A binder at this site has to suit several kinds of chemistry at once: helices that mix oily and charged side chains, and a neighbouring strand with polar groups of its own. The target is an ATP-binding protein from Caudoviricetes, possibly a single domain of it, and the binder is a 122-residue nanobody. All structures and binding outcomes here are computed predictions, not measurements.

Target sequence: MPDLYYSRRAAAVVTGRLEKIYPSPLDFNIIEAELCRVLLALASDYTQPWLQQHTVHINERTRYIVTIKTPTGVEGDLAVSWRLIEYDGRVVPYVTAIEPGYQM

Starting binder: EVQLVESGGGLVQPGGSLTLSCAASGFTFSLNIMAWYRQAPGKKRELVAGIAANGTPFYMDSVKGRFTISRDNAKNSVYLQMNSLRAEDTAVYYCAALARLNPNINKLMQYWGQGTLVTVSS

Co-folded model of the target and the binder:
């Protein structure tokens, strides 16, 4: 069974707030599908290079950022921030934030 | 309570086509992300394709251009059209539903069907 955990704030974004943030159907349809693809890919195999390509260090911890570009660009990119945690004796991916309006 | 029932598997020659179906019940189908996974003998279960609630599909590279996922919310069904089949596509194919996330659990939840066997052989 693939395992993925996420913060309460990230879960709130996934459960219903994307269409309010990305009101254009062009952006929303792509964002929803691509977010699901990222989450399912993390759950299946977090070692894939495209999931680990962009890294930052926050509070002495390595975090990874996967960005999802929107067709219109009006609301900005969606950023999925994740890191590895230990849970129940296993190393699992943990999504710390899902943030709209991301700029590099 | 959640039930996913796959059908349409069988024996097919290389280069052939099959359509898999998955009938869903016990949840609000139109709000869920649906996916197909497969497991070949001796290998781990792998994601093949998925489709968001709005109907937007996504594919893993190994099947892109050959497989098409679709959904019919009126029939609570998801389909996988498989074309240009190869021996390496031989696997048990599983339908999966990602239930809308429960913020109190902080864990991704998936539901699985029992699988349907696809054999690609001369």
């Amino acid at each position: 069974m693939p395992d993925l955990y996420y913060s309460r704030r990230a879960a709130a974004v996934v459960t219903g707030r994307l269409e309010k943030i990305y009101p254009s159907p062009l952006d929303f349809n792509i964002i929803e599908a691509e977010l699901c693809r990222v989450l399912l890919a993390l759950a299946s195999d977090y070692t894939q290079p495209w999931l680990q390509q962009h890294t930052v260090h926050i509070n002495e911890r390595t975090r990874y950022i996967v960005t999802i570009k929107t067709p219109t660009g009006v609301e900005g990119d969606l950023a999925v921030s994740w890191r590895l945690i230990e849970y129940d004796g296993r190393v699992v991916p943990y999504v710390t934030a899902i943030e709209p309006g991301y700029q590099m | 309570e959640v039930q996913l029932v796959e059908s349409g598997g069988g024996l097919v020659q290389p280069g052939g086509s099959l359509t898999l179906s998955c009938a869903a019940s016990g949840f609000t189908f139109s709000l869920n992300i649906m996916a197909w996974y497969r497991q070949a003998p001796g290998k781990k279960r792998e994601l093949v394709a998925g489709i968001a609630a709005n109907g937007t599909p996504f594919y893993m590279d190994s099947v892109k251009g050959r497989f098409t996922i679709s959904r019919d919310n009126a029939k609570n069904s998801v389909y996988l059209q498989m074309n240009s089949l190869r021996a390496e596509d031989t696997a048990v194919y599983y339908c999966a539903a990602l239930a809308r996330l429960n913020p109190n659990i902080n864990k991704l939840m998936q539901y699985w069907g029992q699988g349907t066997l696809v054999t690609v052989s001369s």

Numbering runs sequentially along each chain and follows no antibody scheme. Each trial edits the working design, the best-ranked variant so far.

## Trial 1: Positions 54 and 101

The binder receives Asn54Asp in its CDR2 loop and Leu101Gln in CDR3. The starting design cannot be placed reliably on the target, so its contacts are unknown. Up, down or flat: predicted binding after these edits?

Result: Down. The pair adds a negative charge and replaces an oily side chain with a polar one, but placement stays uncertain and neither edit can be singled out.

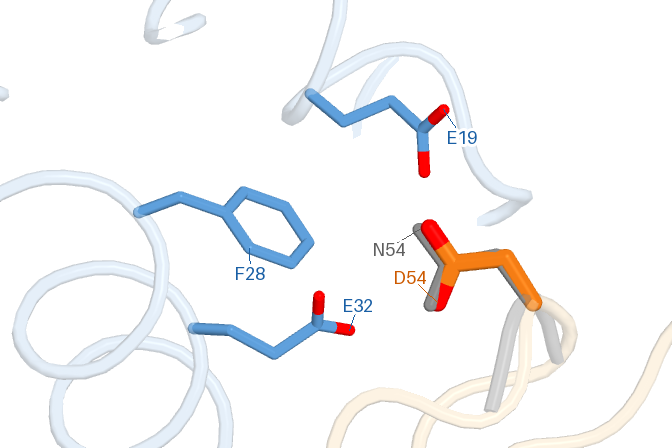
Asn54Asp, with the old binder laid onto the new pose, showing the old side chain in gray, the new in orange, and target Glu19, Phe28 and Glu32 in blue. Here and below, any dashes link polar atoms that lie close in one sampled model; the discussion ignores those that don't recur across predictions.

## Trial 2: Positions 33 and 58

Ile33Met puts a more flexible side chain in the binder's CDR1, while Phe58Glu trades a CDR2 ring for an acid. Does the pair bring stronger predicted binding than the working design's?

Result: No, predicted binding weakens. There is no dependable pose to show why, and both edits are dropped.

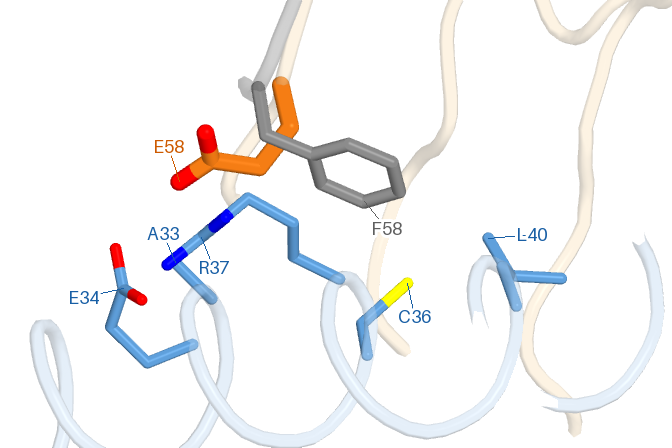
Phe58Glu with target Ala33, Glu34, Cys36, Arg37 and Leu40.

## Trial 3: Position 54

Asn54Pro replaces a polar amide in the binder's CDR2 with a ring that restricts the backbone. Is it a predicted upgrade?

Result: No, more of a sidegrade. How the binder sits remains unclear, and Asn54 stays.

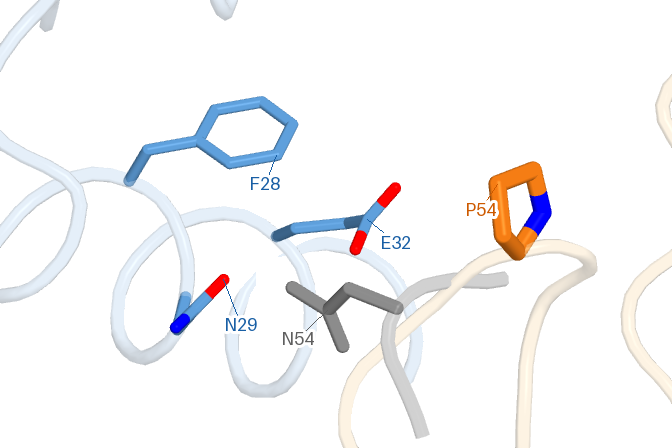
Asn54Pro with target Phe28, Asn29 and Glu32.

## Trial 4: Position 100

Arg100Asp turns a positive charge in the binder's CDR3 negative. Is modelled binding preserved, improved or reduced?

Result: Preserved. Reversing the charge does not settle the pose, and the edit is left behind.

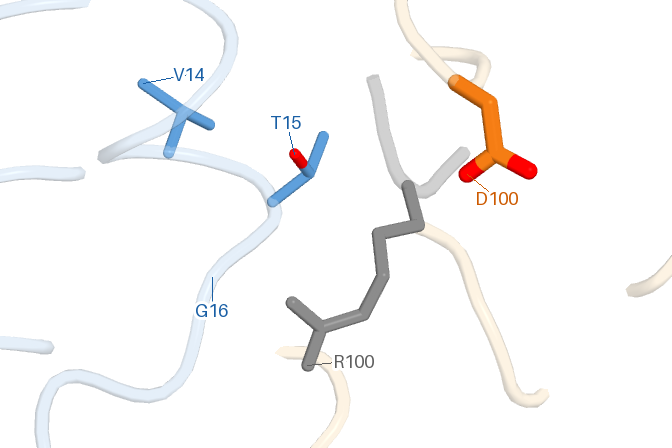
Arg100Asp with target Val14, Thr15 and Gly16.

## Trial 5: Position 101

Leu101Arg swaps an oily side chain in the binder's CDR3 for a long, positive one. Does predicted binding go up, go down or stay flat?

Result: Flat. The binder still lacks a trustworthy placement, and the working design keeps leucine.

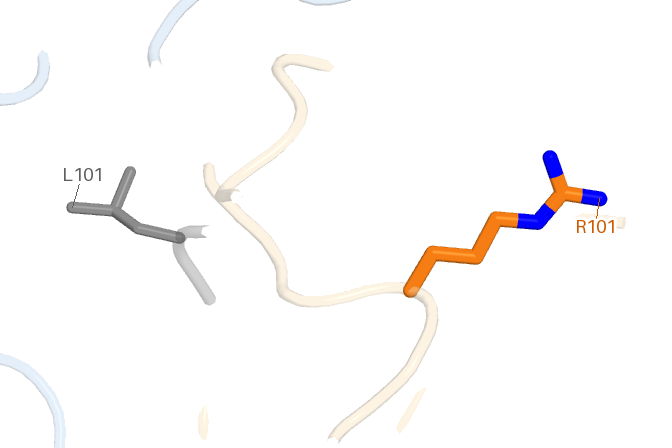
Leu101Arg, with the old binder laid onto the new pose and no target residue near enough to draw.

## Trial 6: Position 52

Ala52Phe adds a bulky ring to a small residue in the binder's CDR2. Is stronger binding expected?

Result: No, binding is expected to weaken, so alanine stays. Crowding is possible, though no reliable contacts confirm it.

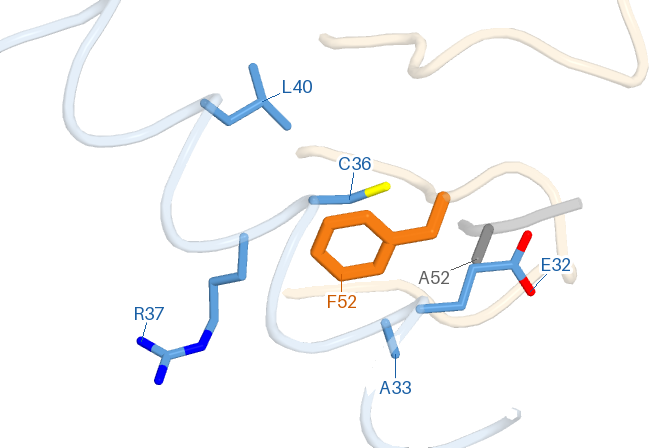
Ala52Phe with target Glu32, Ala33, Cys36, Arg37 and Leu40.

## Trial 7: Position 58

The binder's CDR2 now receives Phe58Glu alone. Is this a predicted upgrade?

Result: No, a downgrade, and it is dropped. The pose is unresolved, but this edit evidently could account for the loss in trial 2 without Ile33Met.

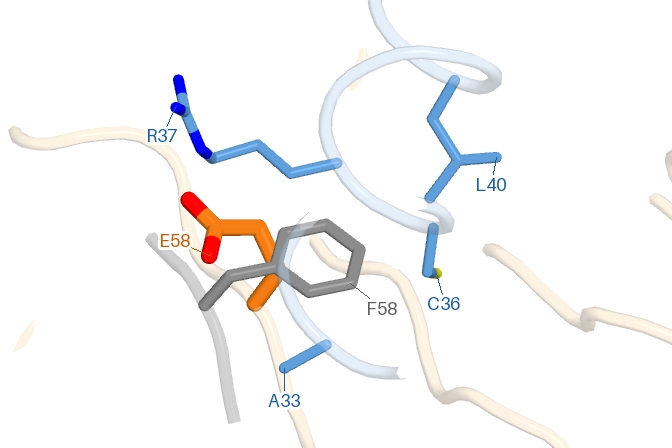
Phe58Glu with target Ala33, Cys36, Arg37 and Leu40.

## Trial 8: Position 109

Met109Thr replaces a long, nonpolar side chain in the binder's CDR3, its contacts unknown, with a short one bearing a hydroxyl. Is predicted binding preserved, improved or reduced?

Result: Improved, by a large margin, and Thr109 enters the working design. The binder now has a credible pose, in which Thr109 hydrogen-bonds to Asp3 on the target's strand. That bond, perhaps helped by threonine's preference for an extended backbone, may align CDR3 along the strand.

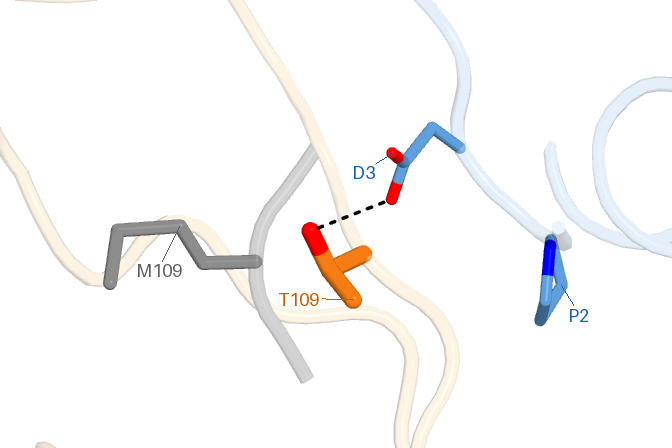
Met109Thr with target Pro2 and Asp3.

## Trial 9: Positions 52 and 108

Ala52Tyr comes with Leu108Met. Binder Ala52 rests against target Glu32. In CDR3, Leu108 touches target Leu4 and Tyr6, and its backbone hydrogen-bonds to that of Leu4. Up, down or flat: predicted binding after both edits?

Result: Down, sharply. The binder loses its defined pose, and neither edit is kept. Tyrosine may crowd the target helix, or methionine may fit the strand poorly; this trial cannot separate the two.

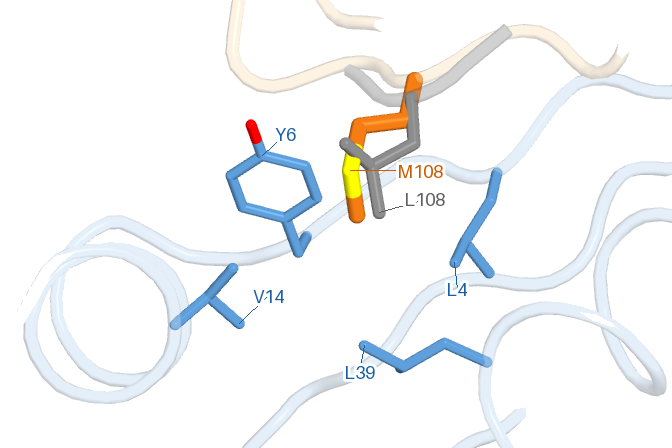
Leu108Met with target Leu4, Tyr6, Val14 and Leu39.

## Trial 10: Position 106

Asn106Trp enlarges a binder CDR3 residue that lies against target Tyr6 and shares a backbone hydrogen bond with it. Does this bring stronger predicted binding?

Result: No, predicted binding weakens greatly, and Asn106 stays. Tryptophan keeps both interactions and also reaches target Arg8 and Ala11, while binder Lys107 gains a salt bridge to target Asp3. However, binder Met60 loses contact with target Arg37, and binder Arg100 loses its hydrogen bond to target Tyr6. The large ring may shift the binder, so that local gains come at the cost of overall fit.

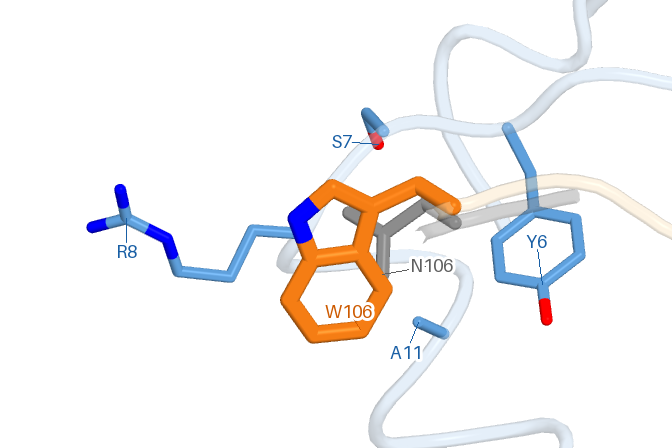
Asn106Trp with target Tyr6, Ser7, Arg8 and Ala11.

## Trial 11: Positions 52 and 108

Ala52Leu and Leu108Phe add nonpolar bulk where binder Ala52 meets target Glu32 and binder Leu108 meets target Leu4 and Tyr6. Is the pair a predicted upgrade?

Result: No, a severe downgrade that leaves the pose uncertain, and both edits are discarded. Every larger residue tried at binder position 52 accompanies a loss, suggesting tight space, although only Ala52Phe tests that position alone.

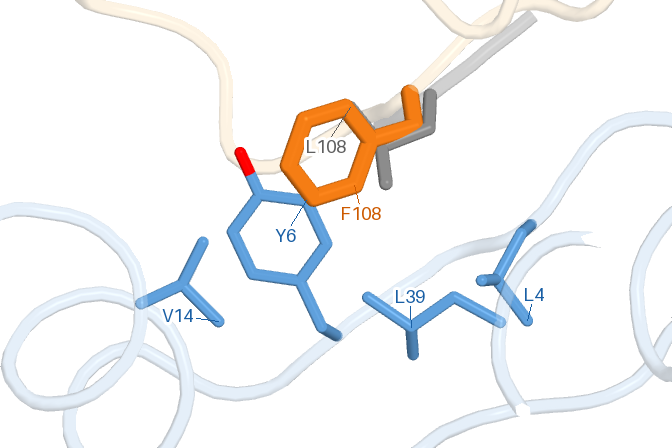
Leu108Phe with target Leu4, Tyr6, Val14 and Leu39.

## Trial 12: Positions 54 and 56

Asn54Thr and Thr56Val alter the binder's CDR2, where Asn54 touches target Glu32 and Thr56 touches target Asn29 and Ala33. Is computed binding preserved, improved or reduced?

Result: Improved, and both edits carry forward. Thr54 adds a hydrogen bond to target Glu32, while Val56 keeps the earlier contacts and also meets Glu32. A hydroxyl suits an acidic partner, and valine's extra methyl may fit the helix more snugly, but either edit or both could be responsible.

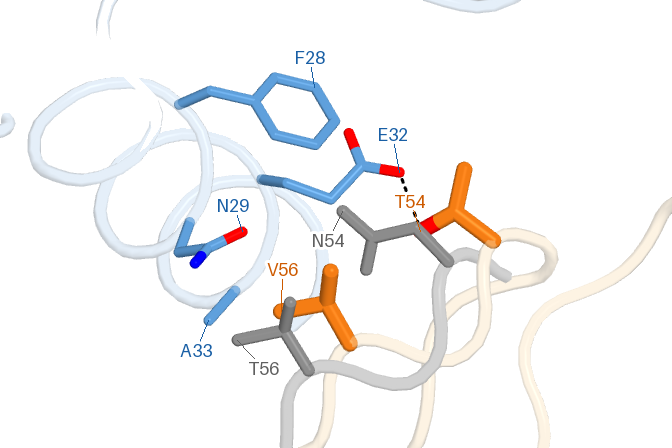
Thr56Val and Asn54Thr with target Phe28, Asn29, Glu32 and Ala33.

## Trial 13: Position 110

Gln110Leu removes a side-chain amide from the binder's CDR3. Gln110 lies against target Pro2, pairs with it backbone to backbone, and also hydrogen-bonds to the backbone of target Ser44. Is predicted binding up, down or flat?

Result: Up, and Leu110 joins the working design. It keeps both Pro2 interactions and gives up the Ser44 bond to nestle against target Ala43 and Ser44. Binder framework residue Tyr37 now touches Ser44 and hydrogen-bonds to it. The gain probably reflects added nonpolar packing while the serine still has a polar partner.

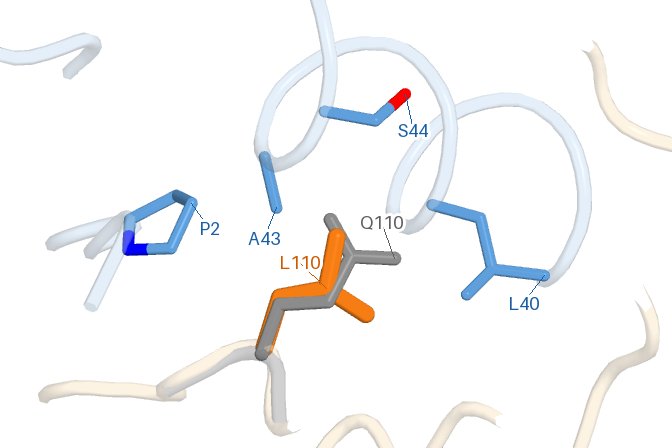
Gln110Leu with target Pro2, Leu40, Ala43 and Ser44.

## Trial 14: Position 111

Tyr111Met replaces a binder CDR3 ring that leans on target Met1. Does it bring stronger modelled binding?

Result: No; modelled binding roughly matches that of the working design, which keeps tyrosine. Met111 makes no consistent target contact, so the contact with the tip of the target chain seems to matter little.

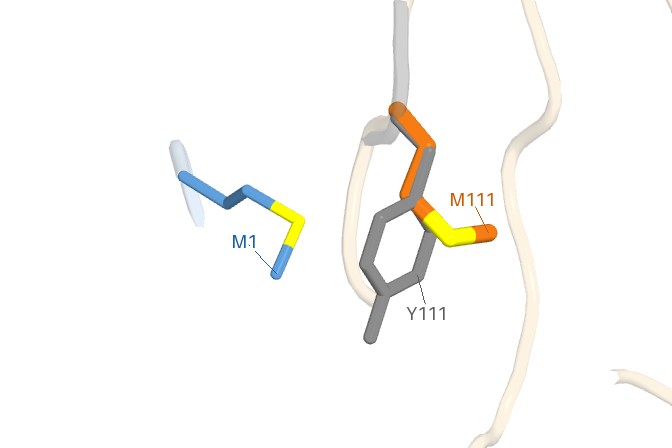
Tyr111Met with target Met1.

## Trial 15: Position 100

Arg100Asn shortens and neutralizes a binder CDR3 residue that hydrogen-bonds to target Tyr6. Is it a predicted upgrade?

Result: No, a sidegrade, and Arg100 stays. Asn100 also bonds to Tyr6, and binder Asn106 gains a hydrogen bond to that tyrosine's backbone. Together with trial 4, this suggests that the positive charge is dispensable.

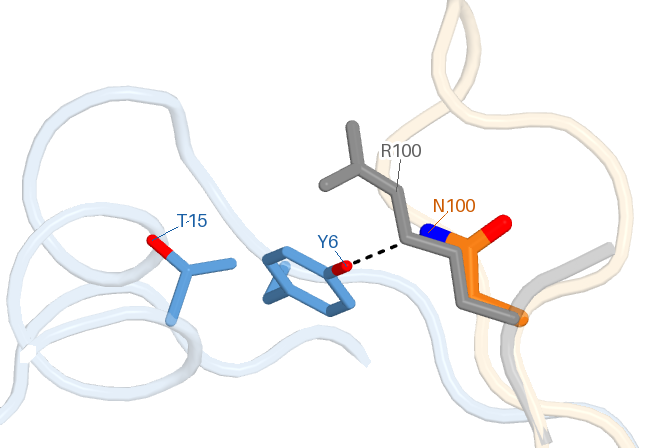
Arg100Asn with target Tyr6 and Thr15.

## Trial 16: Position 58

Phe58Leu puts a smaller oily side chain in the binder's CDR2, where the ring covers target Ala33, Cys36, Arg37 and Leu40. Is predicted binding preserved, improved or reduced?

Result: Preserved, and the working design keeps Phe58. Leucine holds all those contacts except Leu40, which binder Leu47 picks up, while binder Tyr37 loses its hydrogen bond to target Ser44. Since glutamate fares worse here in the starting design, nonpolar character probably matters more than the ring itself.

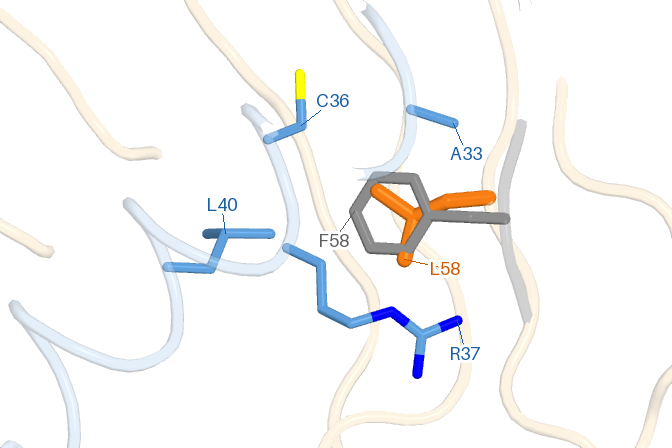
Phe58Leu with target Ala33, Cys36, Arg37 and Leu40.

## The overall best design

The design from trial 13 ranks best, carrying Asn54Thr, Thr56Val, Met109Thr and Gln110Leu. It is predicted to bind far better than the start, with a confidently modelled interface.

Final binder: EVQLVESGGGLVQPGGSLTLSCAASGFTFSLNIMAWYRQAPGKKRELVAGIAATGVPFYMDSVKGRFTISRDNAKNSVYLQMNSLRAEDTAVYYCAALARLNPNINKLTLYWGQGTLVTVSS

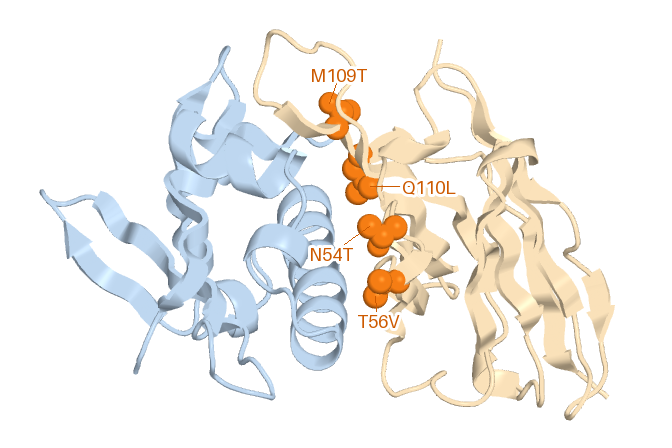
The whole final complex, with the target in pale blue, the binder in pale orange and the side chains that differ from the start as orange spheres.

Along the target's strand, the predictions favor a CDR3 whose residues 106, 108 and 110 pair backbone to backbone with target Tyr6, Leu4 and Pro2. They favor a small hydrogen-bonding side chain at binder position 109, facing target Asp3, and an oily one at 110, facing target Ala43 and Ser44.

On the helical face, they favor a nonpolar residue at binder position 58, where phenylalanine joins binder Ile33, Ala35 and Leu98 around target Leu40. Near target Glu32, they favor a small residue at binder position 52, with threonine at 54 and valine at 56 as a pair. Binder positions 100 and 111 appear tolerant. The changes to avoid in the binder, by these predictions, are bulk at 52, an acid at 58 and tryptophan at 106, while replacing Leu108 remains suspect but untested alone.